Client: The target is a DUF1330 domain-containing protein from Pseudomonadota: MSAYLIFVVHSAHDKALLQKYRDEAIPVVKSQGVKFFAGPVINAALENGPVDSSVVLEFPTVEDAQAWYKSPEYEPLKAMRQAAATSTTFIVESWPEGL

The starting antibody Fv, with heavy (HC) and light (LC) chains each numbered sequentially, is: VH: EVQLVESGGGLVQPGGSLRLSCAASGFTISDYGINWVRQAPGKGLEWVGEIGPGVERATTHYAESVKGRFTISRDDSKNSLYLQMNSLKTEDTAVYYCARLYVDYKKKLTKEDLISPWGQGTTVTVSS VL: DIVMTQTPLSLSVTPGQPASISCKSSQSWEGFAGYKFINWVLQKPGQSPQRLIYEASKRDSGVPDRFSGSGSGTDFTLKISRVEAEDVGVYYCMQDLFDPTFGQGTKLEIK

A model of the two together, with the target as the first chain:
């Protein structure tokens, strides 16, 4: 089973700062062995926007995703994202294999 | 000096198993993501899998061609990692390298974080 | 999977002349700072691979300044301004943002 940490960026009021966040955060995520599962392009905005982008990170467990989100390495990057954009972030767990 | 050294290659029959080792020196192996890359005779490079940094929560990822058959593990006390290869096929015949492939973007980058060492490789031959 | 397509697959170059190798990604990674994850790797005859270029354009330590990388989006290029005998080998482009994939390799020979 896997866990998915989902970021939804609704709007960016500081687009330059959001790009700086991406430029700095993506290499850190990769160097930590965290898998980029989906995103960032919104292929279809269906209801209840706005939505600008969404990234899905895959972790072995919910506990791993929570620990990463609270990590010292991510904390300054989290602050940068929050200063640049309005977003919603949450974790969901995969269905058991075979469903 | 930063170094990776592979060992454990050999001749094995289809369906057999083999365990490769990769010993690190000059750096702590759990600080970095480490990758296995293979090269079949006369062919290009093919990624096999990786193990991420971290002592308790290191994640592993595998190429689709080896998923379910190969397992990467790490022994931090020996500063080494392993590739357990099960259900071997003739197409698994290759030189196997362990390597740090990418730049480690830490909060404080050092010269060591920019180094991309590769081992000298160990040969696996799967033949009946 | 991300396919990295190299051209040419083989080059024969007179010493002192330039060489250029192209690498094209099957998909764009706009929004992911994709240039940070484009690398060039050289495998000299009888040796292990070694990284030459990271972040599309940055030389690794000890790599001569006659090597330069460039590109963005889906198109990346490695250039050697003046080829020398020690430059022979197989050059691979590689992306390592997703599960790493290598180009087919470009064999460089001295004529």
């Amino acid at each position: 089973m896997s866990a998915y940490l989902i970021f939804v960026v609704h709007s960016a009021h500081d687009k330059a700062l959001l790009q700086k966040y991406r430029d700095e955060a993506i290499p850190v995520v990769k160097s930590q062995g965290v898998k980029f599962f989906a995103g960032p392009v919104i292929n279809a905005a269906l209801e209840n926007g706005p939505v600008d982008s969404s990234v899905v990170l895959e972790f072995p467990t919910v506990e791993d995703a929570q620990a990463w989100y609270k990590s010292p390495e991510y904390e300054p990057l989290k602050a940068m994202r929050q200063a640049a954009a309005t977003s919603t972030t949450f974790i969901v767990e995969s269905w058991p294999e075979g469903l | 000096e930063v170094q990776l050294v592979e060992s454990g290659g050999g001749l094995v029959q289809p369906g057999g198993s083999l365990r490769l080792s990769c010993a690190a020196s000059g750096f702590t192996i759990s600080d970095y993501g480490i990758n296995w890359v293979r090269q079949a005779p006369g062919k290009g490079l093919e990624w096999v899998g990786e193990i991420g940094p971290g002592v308790e929560r290191a994640t592993t990822h595998y190429a689709e061609s080896v998923k379910g058959r190969f397992t990467i593990s790490r022994d931090d006390s020996k500063n080494s990692l392993y590739l357990q290869m099960n259900s071997l096929k003739t197409e698994d015949t290759a030189v196997y390298y362990c390597a740090r492939l990418y730049v480690d973007y830490k909060k404080k980058l050092t010269k060591e974080d920019l180094i991309s060492p590769w081992g000298q490789g160990t040969t696996v031959t799967v033949s009946s | 999977d991300i396919v990295m397509t190299q051209t040419p697959l083989s080059l024969s170059v007179t010493p002192g002349q330039p060489a250029s190798i192209s690498c094209k990604s099957s998909q764009s990674w706009e929004g992911f700072a994709g240039y940070k994850f484009i690398n060039w790797v050289l495998q000299k005859p009888g040796q292990s691979p070694q990284r030459l270029i990271y972040e599309a354009s940055k030389r690794d330590s000890g790599v001569p300044d006659r090597f330069s990388g460039s590109g963005s989006g889906t198109d990346f290029t490695l250039k050697i301004s003046r080829v020398e005998a020690e430059d022979v080998g197989v050059y691979y482009c590689m992306q390592d943002l997703f599960d790493p994939t290598f180009g087919q390799g470009t064999k460089l020979e001295i004529k």

Consultant: Every structure and binding outcome here comes from computation rather than experiment.

Client: The first trial is HC Glu56Arg, in CDR-H2. What happens?

Consultant: The glutamate has no steady contact with the target. Predicted binding is weaker with arginine. The variant cannot be placed reliably, so contacts offer no explanation.

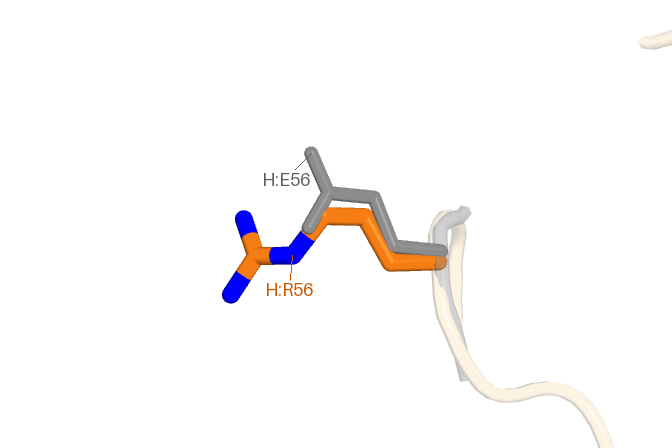
HC Glu56Arg overlaid on the earlier pose, with no target residue near enough to draw; close-ups show old side chains gray, new ones orange and target residues blue. Only one of the repeated predictions is pictured each time, with dashes for its possible hydrogen bonds; the description keeps to bonds found in a majority of the models.

Client: What about HC Asp104Asn/LC Phe37Tyr?

Consultant: HC Asp104, in CDR-H3, hydrogen-bonds to target Ser31, while LC Phe37, in CDR-L1, rests against target Ile26, Pro27 and Lys30. Predicted affinity is about unchanged. The edited residues lose Ser31 and Pro27, and other contacts shift, suggesting that this particular hydrogen bond is dispensable.

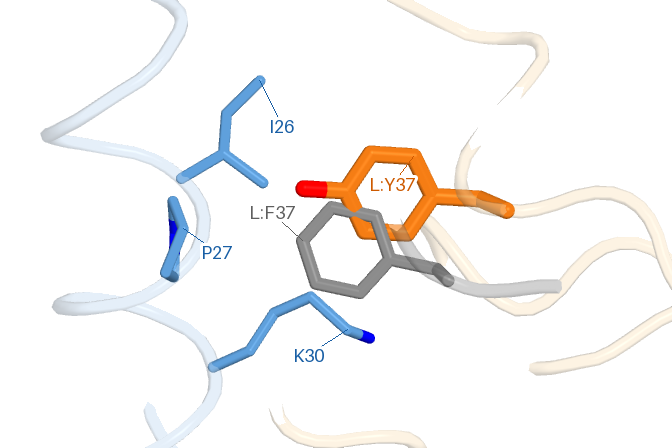
LC Phe37Tyr with target Ile26, Pro27 and Lys30.

Client: And LC Gly31Glu?

Consultant: This CDR-L1 glycine only grazes target Arg22, Ile26 and Pro40. The predicted effect is neutral. A backbone hydrogen bond forms with target Gln19, but apparently adds little. The starting design remains the reference, the best so far.

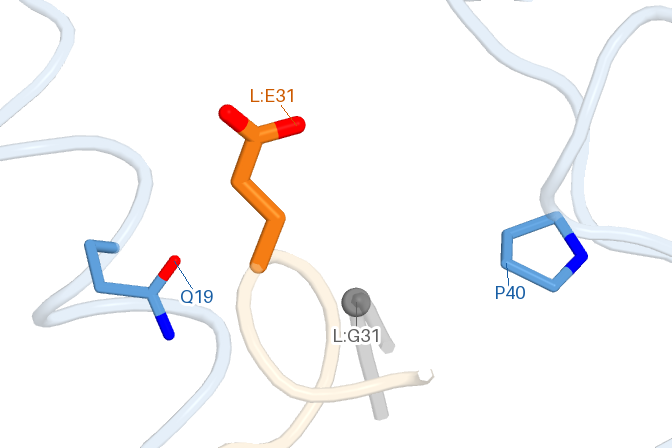
LC Gly31Glu with target Gln19 and Pro40.

Client: How does HC Asp104Glu/Lys107Glu fare?

Consultant: Within CDR-H3, the aspartate bonds to target Ser31 and the lysine has no steady partner. Together the edits are predicted to diminish binding. No dependable pose emerges, and neither edit can be singled out.

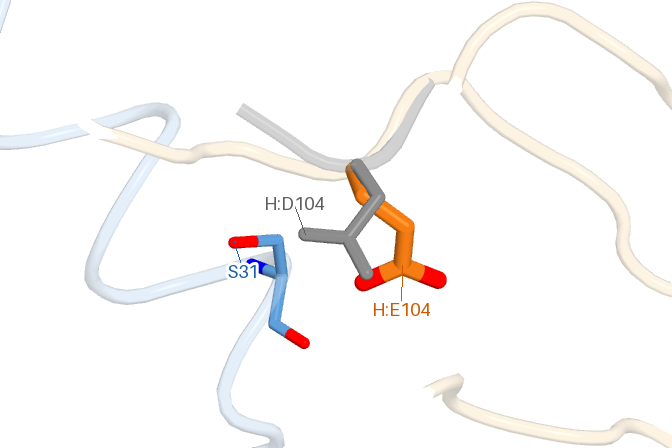
HC Asp104Glu overlaid on the earlier pose, with target Ser31.

Client: What does LC Leu97Gln do?

Consultant: This CDR-L3 leucine lies against target Phe36, and its backbone hydrogen-bonds to target Lys30. Predicted affinity falls sharply. The new arrangement is uncertain, but a polar amide is probably a poor replacement for a hydrocarbon beside an aromatic ring.

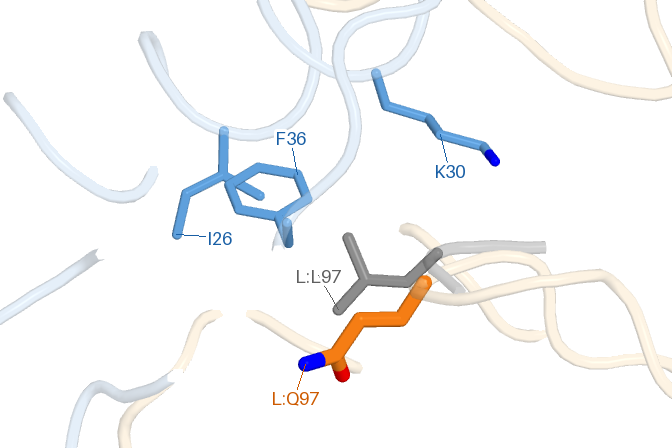
LC Leu97Gln overlaid on the earlier pose, with target Ile26, Lys30 and Phe36.

Client: What about HC Gly52Phe?

Consultant: The glycine, in CDR-H2, scarcely reaches target Gly33. Predicted binding is stronger, and this variant becomes the reference. The ring covers target Lys30, Ser31, Gln32 and Gly33, likely filling space that glycine leaves empty. Its neighbours adjust too: HC Val55 meets target Ala67 and Trp68, and HC Glu56 reaches that alanine, while HC Pro53 and Thr59 lose their contacts.

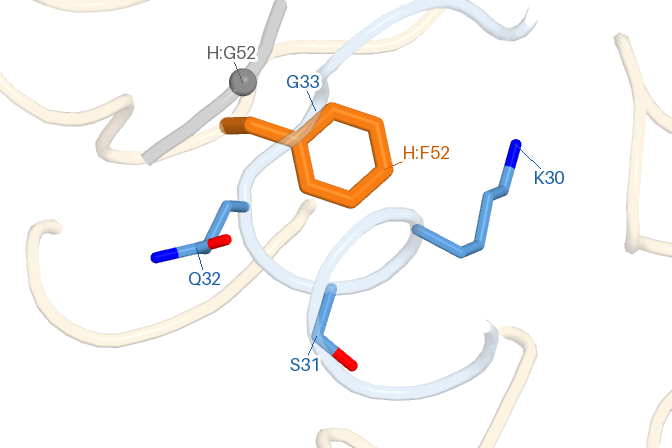
HC Gly52Phe with target Lys30, Ser31, Gln32 and Gly33.

Client: And HC Phe52Tyr/Arg57Glu?

Consultant: The phenylalanine spans target Lys30 to Gly33, and the arginine, in the same loop, forms a salt bridge with target Asp64. The variant is a far poorer predicted binder, with no trustworthy pose. Glutamate could repel that aspartate, and tyrosine's hydroxyl may not fit, but the two effects cannot be separated.

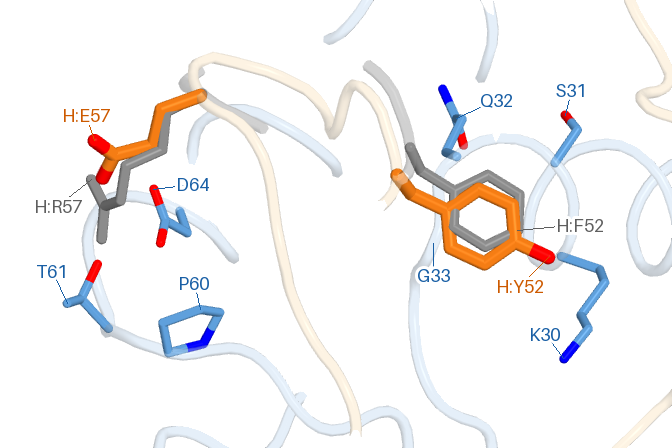
HC Phe52Tyr/Arg57Glu with target Lys30 to Gly33, Pro60, Thr61 and Asp64.

Client: What comes of HC Phe52Leu/LC Ala33Arg?

Consultant: HC Phe52 covers that same stretch, and LC Ala33, in CDR-L1, touches target Asp23. The predicted effect is strongly negative, and the binding geometry is unresolved. Leucine may cover the surface less well than a flat ring, or arginine may be too bulky despite the nearby acid.

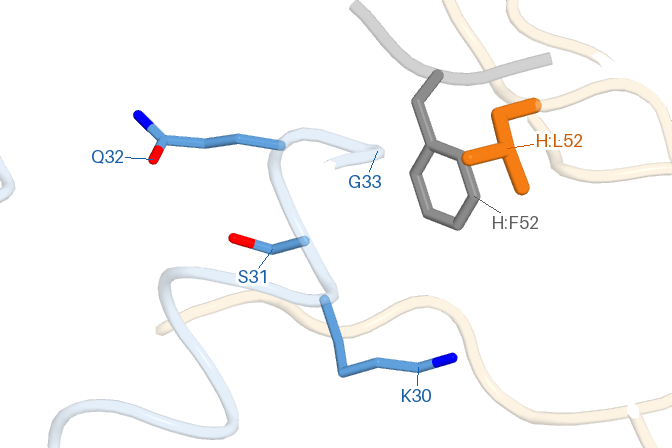
HC Phe52Leu with target Lys30, Ser31, Gln32 and Gly33.

Client: How about HC Glu50Tyr?

Consultant: This CDR-H2 glutamate forms a salt bridge with target Lys30. Predicted binding is much weaker. Without a reliable structure the cause is an inference: tyrosine removes the lysine's charge partner and adds bulk.

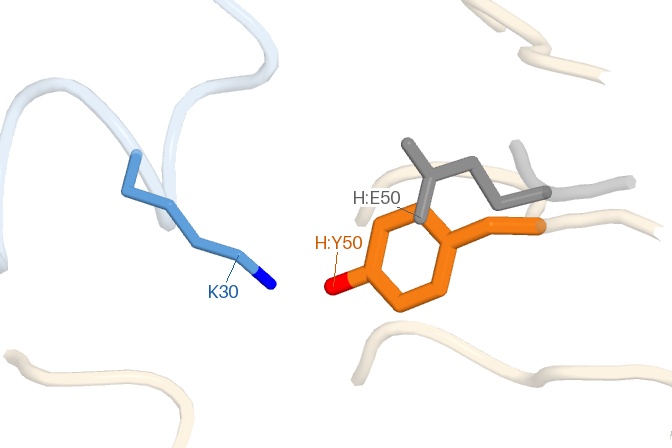
HC Glu50Tyr with target Lys30.

Client: What happens with HC Glu56Arg/LC Phe32Leu?

Consultant: HC Glu56 now touches target Ala67, and LC Phe32, in CDR-L1, sits on target Ile26, Phe36, Gly39 and Pro40. Predicted affinity rises, and both edits enter the reference. The arginine lies along target Glu63, Asp64 and Ala67, forming a salt bridge with the aspartate. The leucine keeps the ring's contacts except Gly39.

A positive charge plausibly suits this acidic patch. The same arginine lowers predicted affinity in the first trial, so it may need the loop arrangement that comes with HC Phe52, or the leucine may supply the gain.

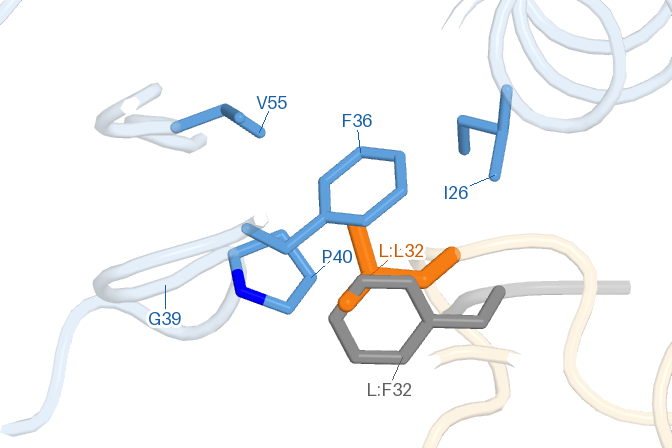
LC Phe32Leu with the target's Ile26, Phe36, Gly39, Pro40 and Val55.

Client: And LC Leu97Asp?

Consultant: The leucine still leans on target Phe36. Replacing it is predicted to diminish binding greatly. Aspartate makes a backbone hydrogen bond to target Lys30 but loses the ring contact, and LC Lys36 lets go of target Asp23 and Pro27. As with glutamine, the likely lesson is that this position needs a nonpolar side chain, even with a lysine nearby.

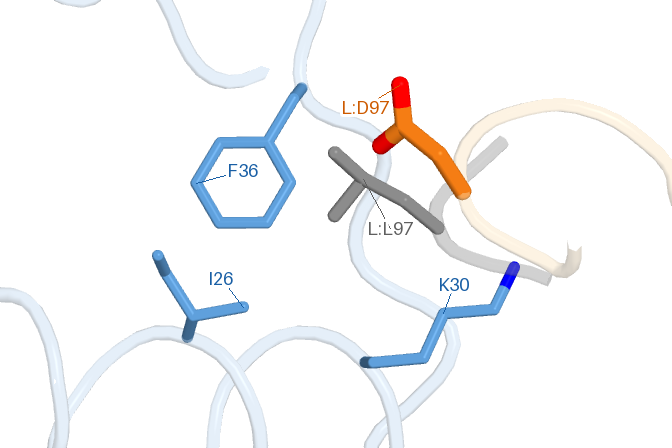
LC Leu97Asp with target Ile26, Lys30 and Phe36.

Client: What does HC Tyr102Leu/LC Phe37Tyr give?

Consultant: HC Tyr102, in CDR-H3, presses against target Lys30, and LC Phe37 contacts target Ile26, Pro27 and Lys30. The result is a poorer predicted binder. Both new residues still reach the lysine, but contact with Pro27 goes, as does a backbone hydrogen bond from HC Tyr105 to target Ser31. LC Phe37Tyr is tolerated in its earlier pairing, which casts suspicion on the leucine without isolating it.

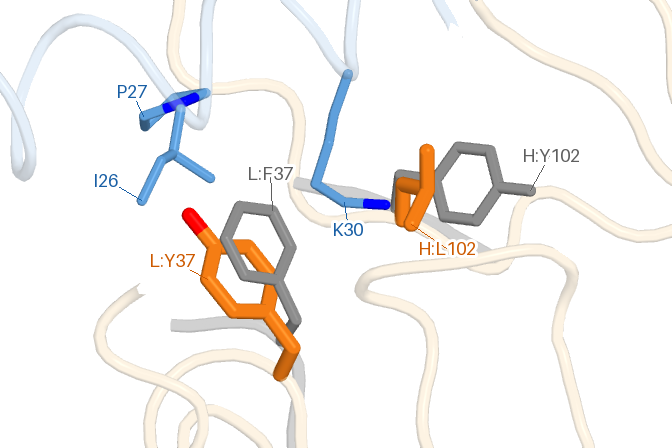
HC Tyr102Leu/LC Phe37Tyr with target Ile26, Pro27 and Lys30.

Client: What about HC Lys107Glu/LC Phe37Trp?

Consultant: HC Lys107 just brushes target Pro76, while LC Phe37 lies on target Ile26, Pro27 and Lys30. The pair is predicted to boost binding and is carried into the reference. The glutamate has no steady contact, and the tryptophan keeps Ile26 and Lys30.

Those contacts alone do not explain the gain. It may be indirect: HC Gly54 now makes a backbone-to-backbone hydrogen bond with target Gln32, and HC Tyr105 trades its hydrogen bond for packing against target Val28 and Ser31. Neither edit can take sole credit.

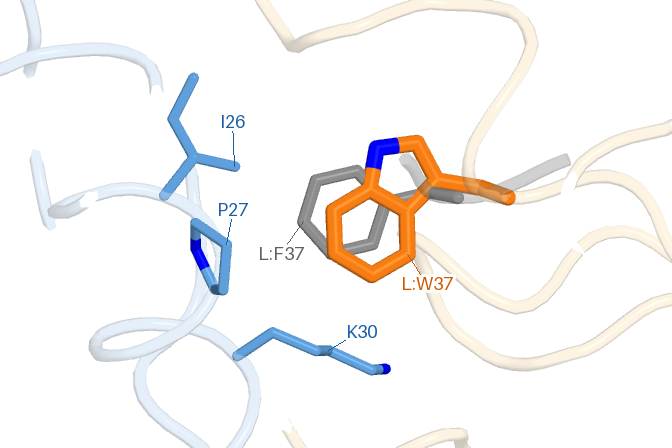
LC Phe37Trp with target Ile26, Pro27 and Lys30.

Client: How does HC Val55Gln fare?

Consultant: This CDR-H2 valine nestles against target Ala67 and Trp68. Predicted affinity falls steeply. Glutamine finds no steady partner, and the hydrogen bonds from HC Gly54 to target Gln32 and HC Arg56 to target Thr61 disappear. A compact hydrophobic residue here probably helps seat the whole loop.

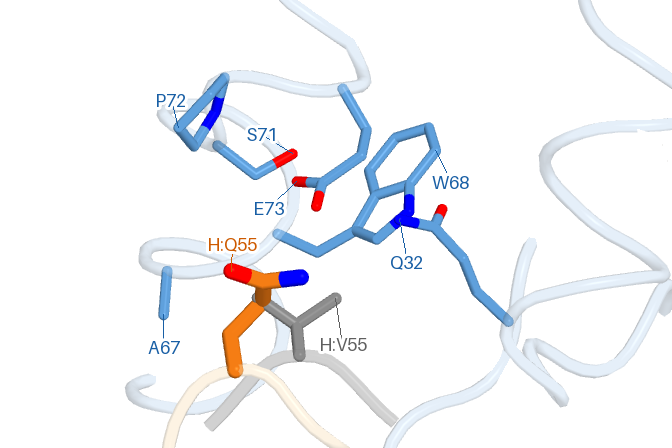
HC Val55Gln with target Gln32, Ala67, Trp68, Ser71, Pro72 and Glu73.

Client: And HC Arg56Ile/LC Trp37Phe?

Consultant: HC Arg56 hydrogen-bonds to target Thr61, pairs with target Asp64 and touches target Glu63 and Ala67. LC Trp37 rests on target Ile26 and Lys30. The predicted effect is negative. Isoleucine keeps the packing but loses both polar interactions, while phenylalanine regains target Pro27. The missing salt bridge and hydrogen bond are a plausible cause, though removing tryptophan may also matter.

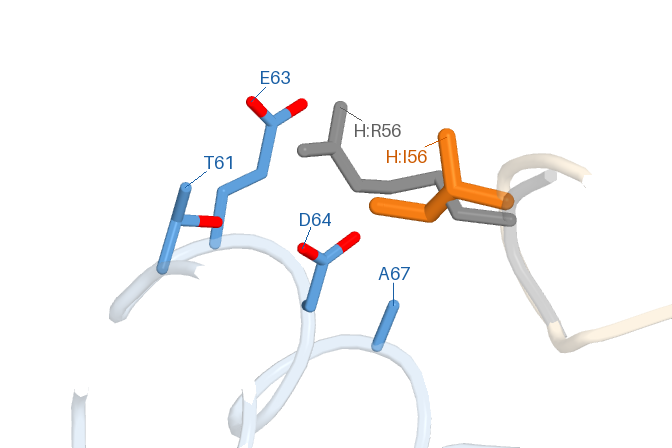
HC Arg56Ile with target Thr61, Glu63, Asp64 and Ala67.

Client: What about HC Arg56Phe on its own?

Consultant: The arginine again starts out engaging target Thr61, Glu63, Asp64 and Ala67. Predicted binding is far weaker. Phenylalanine contacts target Trp68 instead, the pose shifts, and HC Phe52 loses target Lys30 and Ser31. Hydrophobic bulk seems unable to replace arginine's charge and hydrogen bonding.

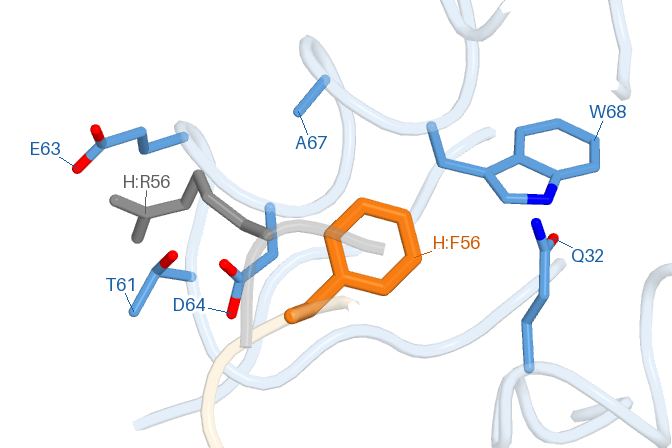
HC Arg56Phe with target Gln32, Thr61, Glu63, Asp64, Ala67 and Trp68.

Client: Which design is best overall?

Consultant: The one carrying HC Gly52Phe/Glu56Arg/Lys107Glu and LC Phe32Leu/Phe37Trp. It is a far better predicted binder than the start, with moderate confidence in its modelled interface. Its sequence is: VH: EVQLVESGGGLVQPGGSLRLSCAASGFTISDYGINWVRQAPGKGLEWVGEIFPGVRRATTHYAESVKGRFTISRDDSKNSLYLQMNSLKTEDTAVYYCARLYVDYKEKLTKEDLISPWGQGTTVTVSS VL: DIVMTQTPLSLSVTPGQPASISCKSSQSWEGLAGYKWINWVLQKPGQSPQRLIYEASKRDSGVPDRFSGSGSGTDFTLKISRVEAEDVGVYYCMQDLFDPTFGQGTKLEIK

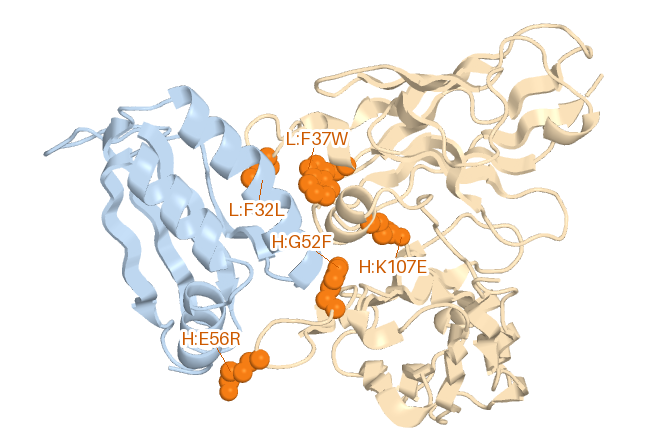
The whole final complex, with the target pale blue, the binder pale orange and side chains that differ from the start as orange spheres.

Client: So what does this target want from a binder?

Consultant: The predictions favor a closely seated CDR-H2. That means phenylalanine at HC 52 over target Lys30 to Gly33, a compact hydrophobic residue at HC 55 against target Ala67 and Trp68, and, with that phenylalanine present, arginines at HC 56 and 57 facing target Asp64.

They also favor nonpolar cover for target Ile26, Phe36 and the stalk of Lys30, shared among leucines at LC 32 and 97 and aromatic rings at LC 37 and HC 102. Of these, only LC 97 is tested alone. Glutamate at HC 50 looks worth keeping, although its salt bridge is not among the final contacts.

They disfavor polar replacements at LC 97 or HC 55, tyrosine at HC 50 and hydrophobic replacements for HC Arg56. On the weaker evidence of paired edits, they also argue against exchanging HC Phe52 or reversing the charge at HC 57.